Side-chain replacements in an antibody Fv directed at a DUF427 protein

Target, a DUF427 domain-containing protein from Rhodospirillales: MGNTNSNSGPGYAKHPDHKVIVERHPGRHRIVINGEVVADSSDTLLMNESGYERVHYFPCKDVRMDMMPSNTHHTFCPFKGEASYWDFDASGGLVENAAWGYLEPFDEVSELKGFVAFDTEKIDEIIFG

Starting Fv: VH: EVQLVESGGGLVQPGGSLRLSCAASGLKVSRASIRWVRQAPGKGLEWVSLINRSGEIYYADSVKGRFIISRHNSKNILYLQMNSLRAEDTAVYFCARIHEHRPEVVWGQGTAVTVSA VL: DIQLTQSPSFLSASVGDRVTITCRASQGIRILLAWYQQKPGRAPKLLIYAAFVLASGVPSRFSGSGSGTVFTLTISSLQPEDFATYYCQQFNNYPLTFGQGTKLEIK

Computed backbone of the complex, before any changes:
Amino acid sequence: MGNTNSNSGPGYAKHPDHKVIVERHPGRHRIVINGEVVADSSDTLLMNESGYERVHYFPCKDVRMDMMPSNTHHTFCPFKGEASYWDFDASGGLVENAAWGYLEPFDEVSELKGFVAFDTEKIDEIIFG
Amino acid sequence: EVQLVESGGGLVQPGGSLRLSCAASGLKVSRASIRWVRQAPGKGLEWVSLINRSGEIYYADSVKGRFIISRHNSKNILYLQMNSLRAEDTAVYFCARIHEHRPEVVWGQGTAVTVSA
Amino acid sequence: DIQLTQSPSFLSASVGDRVTITCRASQGIRILLAWYQQKPGRAPKLLIYAAFVLASGVPSRFSGSGSGTVFTLTISSLQPEDFATYYCQQFNNYPLTFGQGTKLEIK
């Protein structure tokens, strides 16, 4: 799904009022997991989606991807695409599915390509400033 | 993998007290929005209480003033202290977490509470 | 408090049937409604989030629609494993109330 001649999300046809708004989020943001700064960026995106809390997306260049092995877990969103998942592997132990991202996001949210978000239930903190 | 396991249910007399526990793994209770939901025998689901990520606490009117939700962050446990119990509090009690960014819910197996003279 | 009223409360249907369950809210809740399936002796299972988003692992024969005060859950071709009780729950306002449930039985 989502890998044909166009990459439009199939959910929008049935739910044209569903909104996924992605905007540049000004300021410096940092993610801490098990005492480690995993992400530190001034180039983040803020995603607002109908029915969900806001999500901070970090460009992969500003994320410790060297500490984040990918795994085989995938989920599907009819508005955003197939999400891939990463663990966080550090001295405090493995944190499964600590982050997700859309490798081939649907056209409607193409800005998310090259970004990952963190599971806020598994992080110590998100720092603003 | 996220798991929730309830414990502490049992038989108690009206007016008595009982503390339920919800032990979590794979998430931090201090960072999650976790709720208690109950189901009386042969009846539907009833939301009971919630503590959200910012620590705000909410109760159903039927339990307000009698039940106290709390968490022990270092043990990663959510509690429900149930006081002044009544026969109508008889139910299976579930803890549950709805992920705030994905359509994912984790439920525990439930723990049974019976309030009977 | 927001009251949710499901209709019907009880439904008898055959395998292969198209089934529709309605949830009506006493006031507007935008799209902030979830659908759950529950089998006897089991914890509920999320089917639909935010009125129409299918939860992970849920078969595509399930769908949701609606906004405001009227919502529907549809099963396009009923399967034997779909006989269960179905609940709606709103998450617009505290308390996070459930509908009274719809029991779906085999005809």

In the starting model, VH lay against the target's D119 to D124 stretch, acidic E53, and aromatic Y85 and W100. VL met S50 to Y52 and a ring-rich patch of H15, H18 and F79. All structures were modeled, so every binding effect here is a prediction, not a measurement. Numbering is sequential along each chain, and residues without a VH or VL label belong to the target. The parent is the best design at each step.

The first candidate carried VH K28N in CDR-H1. The lysine had formed a salt bridge with D124, a backbone hydrogen bond with E121 and a contact with I123. Its predicted affinity came out behind the parent's. No reliable pose emerged, though losing the salt bridge may have mattered in this setting.

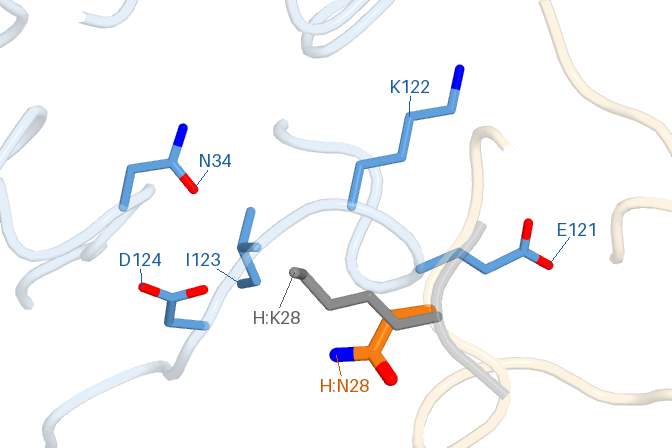
VH K28N near E121, I123 and D124, with the old side chain gray, the new one orange and target residues blue. These views use one predicted model apiece and draw its polar contacts as dashes; the discussion ignores those that don't recur across predictions.

The next combined VH G26R, VH E100D and VL Y49F. The glycine had grazed K122, the glutamate had shared a backbone hydrogen bond with like-charged E53, and the tyrosine had packed against Y52 and hydrogen-bonded to the G51 backbone. Predicted affinity was reduced. Without a dependable pose, no single replacement could be blamed.

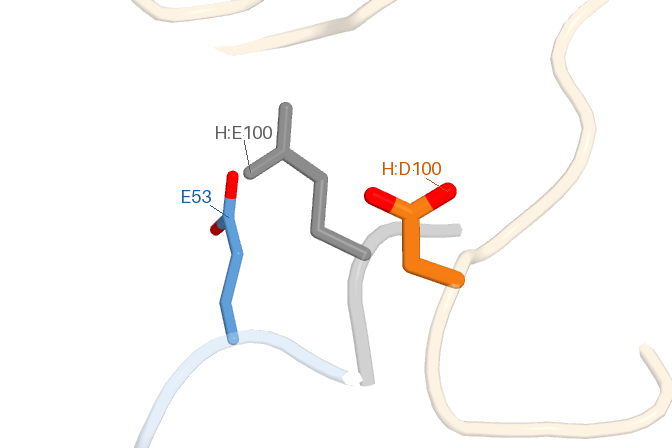
VH E100D beside E53.

VH H101G removed a CDR-H3 ring that had rested on E53, V55 and W100 and hydrogen-bonded to the E53 backbone. Introduced into the parent, it produced a predicted loss in binding. The pose was uncertain, but glycine plausibly sacrificed packing and loosened the loop.

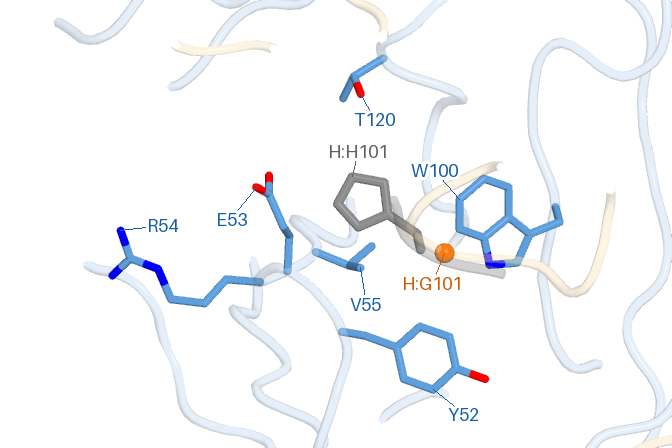
VH H101G near E53, V55 and W100.

VH H99N, VL I31Y and VL Y49T came together. The histidine had hydrogen-bonded to D119, the isoleucine had touched S50, and the tyrosine had engaged G51 and Y52. Modeled affinity fell behind the parent's. This candidate also lacked a trustworthy pose, leaving the cause unresolved.

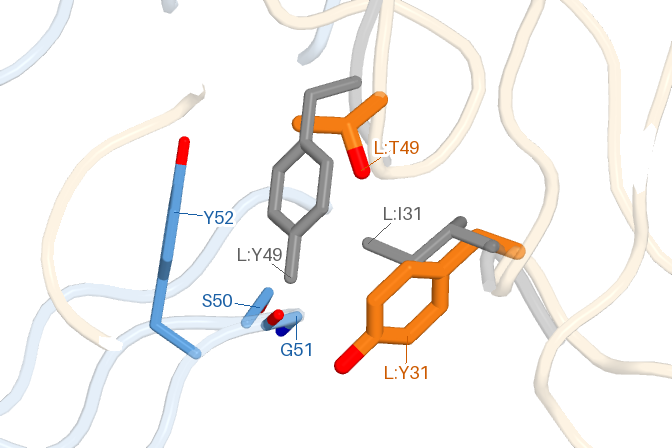
VL I31Y and VL Y49T near S50, G51 and Y52, with the candidate laid onto the parent's pose.

VH R102I replaced a CDR-H3 arginine that had lain against Y85 and W100 and formed a salt bridge with D119. Predicted affinity improved, and this became the parent. Isoleucine kept both aromatic contacts, while VH H99 gained packing on W100 and VH P103 on T75. The salt bridge and two hydrogen bonds to the E53 backbone disappeared. A compact hydrophobic side chain apparently suited these rings better than a long charged one.

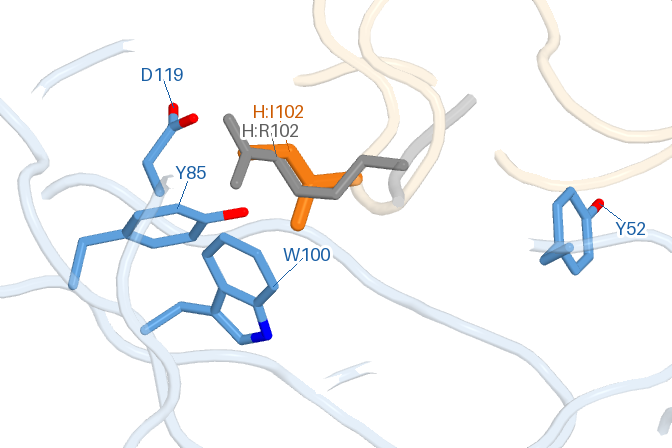
VH R102I near Y85, W100 and D119.

VL I31L altered a CDR-L1 residue that by then sat against H15 and F79. It produced no net change in computed binding and was not kept. Leucine made the same contacts, suggesting that the patch tolerated either branching pattern.

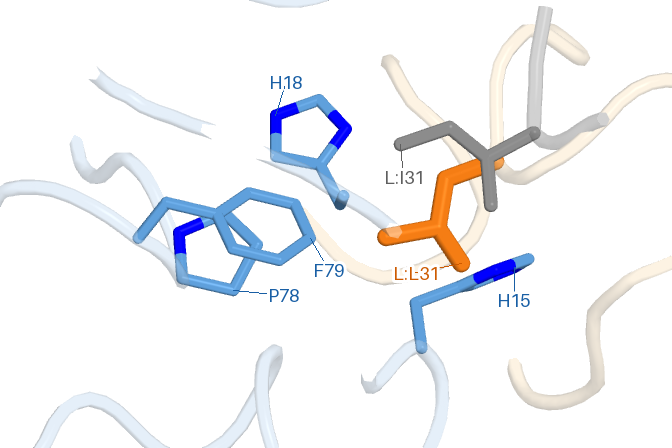
VL I31L beside H15 and F79.

VH K28N was then paired with VH E100Q. The lysine still bridged to D124, and the glutamate sat close to the negative charge of E53. Predicted affinity came out ahead, and both replacements were carried forward. The pose shifted: VH N28 kept the backbone bond to E121 and packed against it, VH Q100 hydrogen-bonded to T120 and touched W100, and VH S33 reached E53. Relief of charge repulsion was a plausible reason. VH K28N had fared worse alone in an earlier parent, so its own contribution remained unclear.

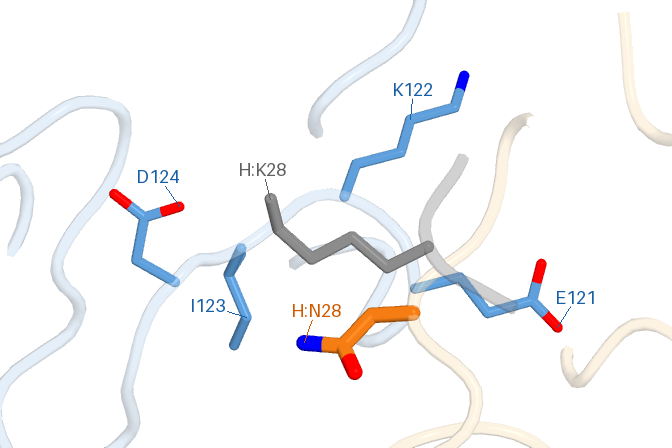
VH K28N near E121, I123 and D124.

Another candidate joined VH R53S with VH Q100E. In the shifted pose, the CDR-H2 arginine had held E53 through a salt bridge, packing and a backbone hydrogen bond, while the glutamine had engaged T120 and W100. Predicted affinity was sharply reduced. Both new residues made only marginal contact, and VH S33 lost its bond to E53. Restoring a negative charge near E53 while removing a positive one probably disfavored the pairing.

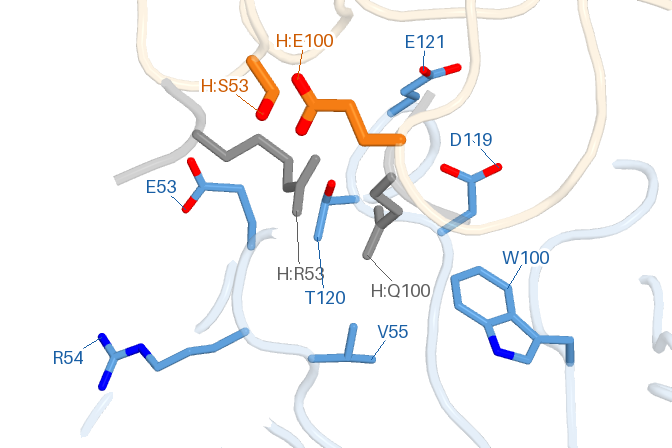
VH Q100E and VH R53S near E53, W100 and T120.

VH S33Q and VH R53T changed two partners of E53, the hydrogen-bonding serine and the salt-bridging arginine. Together they produced a large predicted gain in binding and defined the new parent. Glutamine kept a hydrogen bond to E53, and threonine packed against it and bonded through both backbone and side chain. VH Q100 also moved onto E53, leaving W100. Well-placed neutral donors seemed to serve this glutamate without a salt bridge, although neither replacement was tested alone.

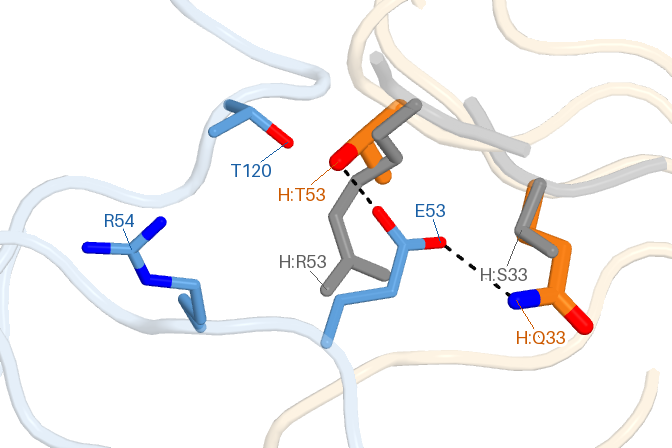
VH R53T and VH S33Q near E53, R54 and T120.

VH N52G and VL Y49L replaced an asparagine packed against E53 and a framework tyrosine packed against Y52. Modeled affinity came out even, so the parent stayed. Glycine hardly reached E53, leucine still met Y52, and VH R31 gained a bond to the I123 backbone. Either the original side chains were dispensable here or small effects canceled.

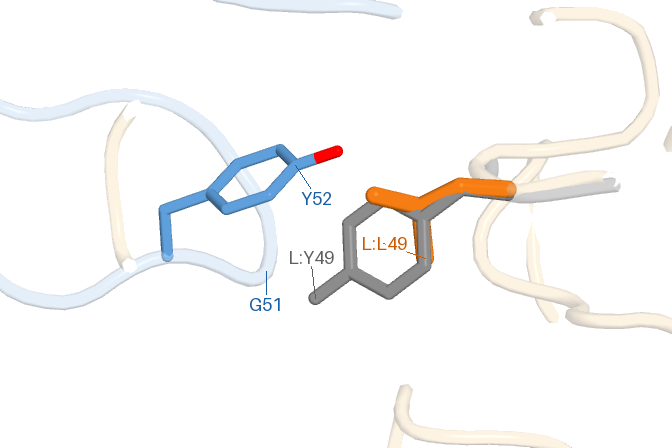
VL Y49L beside G51 and Y52.

VH T53K was combined with VH R97K. The threonine had hydrogen-bonded twice to E53, and the CDR-H3 arginine had formed a salt bridge with E121. Predicted affinity was greatly reduced. VH K97 kept that bridge, but VH K53 lost the side-chain hydrogen bond and formed no salt bridge with E53. VH L27 also left E121, and VH Q100 left E53. Precise fit may have mattered more than charge, though either lysine could have been responsible.

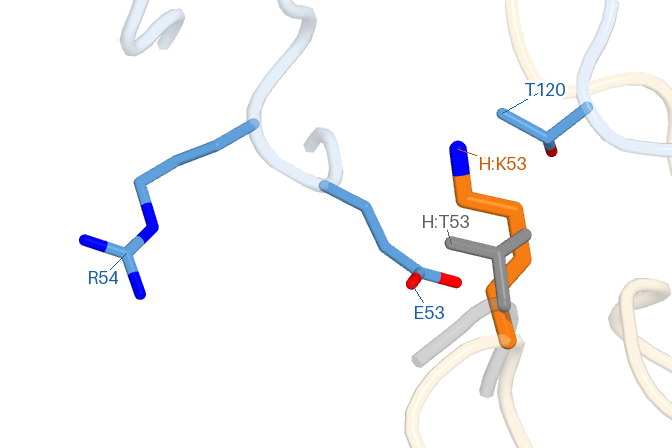
VH T53K near E53, R54 and T120.

VH R31H, VH N52S and VL Y49W came next. The CDR-H1 arginine had contacted T120 and I123 and hydrogen-bonded to the D124 backbone, the asparagine had touched E53, and the tyrosine had lain against Y52. The trio produced a predicted gain in binding and was carried forward. Histidine retained the T120 and I123 contacts without the D124 bond, serine scarcely touched E53, and tryptophan added a hydrogen bond to its packing on Y52. The indole offered a possible explanation, but its effect was not isolated.

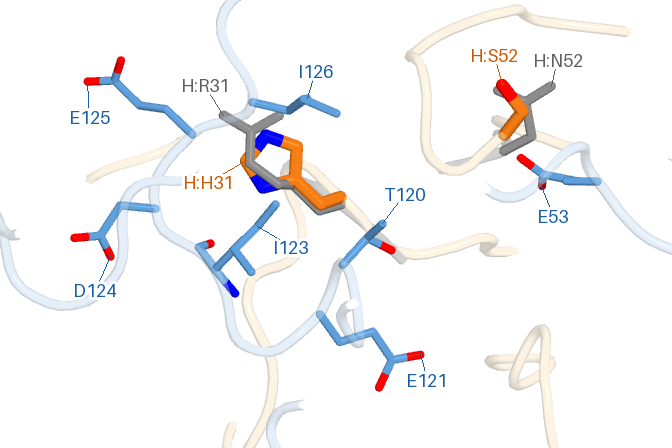
VH R31H and VH N52S near E53, T120, I123 and D124.

VL F52D replaced a CDR-L2 ring nestled against H15, P78 and F79. Computed affinity came out level with the parent's, and the replacement was not kept. Aspartate formed a salt bridge with K14 and a hydrogen bond with H15, which perhaps compensated for the lost packing.

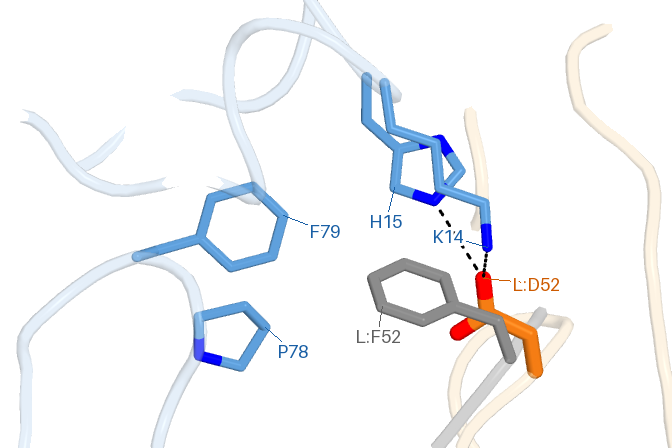
VL F52D near K14, H15, P78 and F79.

VH L27F and VH N28D changed neighbors that had both packed against E121, the asparagine also bonding to the backbones of E121 and I123. Predicted affinity was reduced. Both new residues still touched E121, but the I123 bond vanished. Aspartate lacks the amide donor and brings negative charge toward E121 and D124, a likely cost, although the bulkier phenylalanine may have contributed.

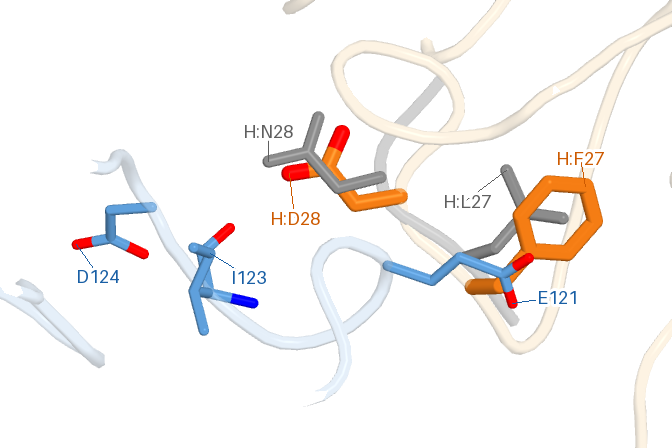
VH N28D and VH L27F near E121, I123 and D124.

The best design overall carried VH K28N, R31H, S33Q, N52S, R53T, E100Q and R102I, plus VL Y49W. Its interface was modeled with confidence, and its predicted binding was far better than that of the starting Fv.

Final Fv: VH: EVQLVESGGGLVQPGGSLRLSCAASGLNVSHAQIRWVRQAPGKGLEWVSLISTSGEIYYADSVKGRFIISRHNSKNILYLQMNSLRAEDTAVYFCARIHQHIPEVVWGQGTAVTVSA VL: DIQLTQSPSFLSASVGDRVTITCRASQGIRILLAWYQQKPGRAPKLLIWAAFVLASGVPSRFSGSGSGTVFTLTISSLQPEDFATYYCQQFNNYPLTFGQGTKLEIK

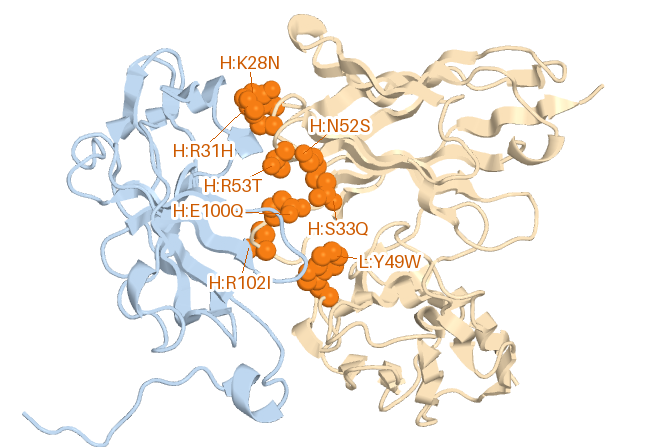
The final complex, with the target pale blue, the Fv pale orange and side chains differing from the start as orange spheres.

The predictions favored surrounding E53 with neutral hydrogen-bonding residues: VH Q33, T53 and Q100. Along D119 to I123, they favored an interface with an amide at VH N28, histidines at VH H31 and H99, and a salt bridge from VH R97 to E121. Packing came from VH H101 against Y85 and W100, hydrophobic VH I102, which ended against T75, and VL W49 against Y52. The patch around H15 and F79 was more permissive, accepting isoleucine or leucine at VL 31 and phenylalanine or aspartate at VL 52.

The predictions argued against glycine at VH 101 and, from combined replacements only, against acidic residues at VH 28 or 100 and the lysine pair at VH 53 and 97. Although this site was acidic, the models favored well-fitted polar and hydrophobic side chains over simply supplying positive charge.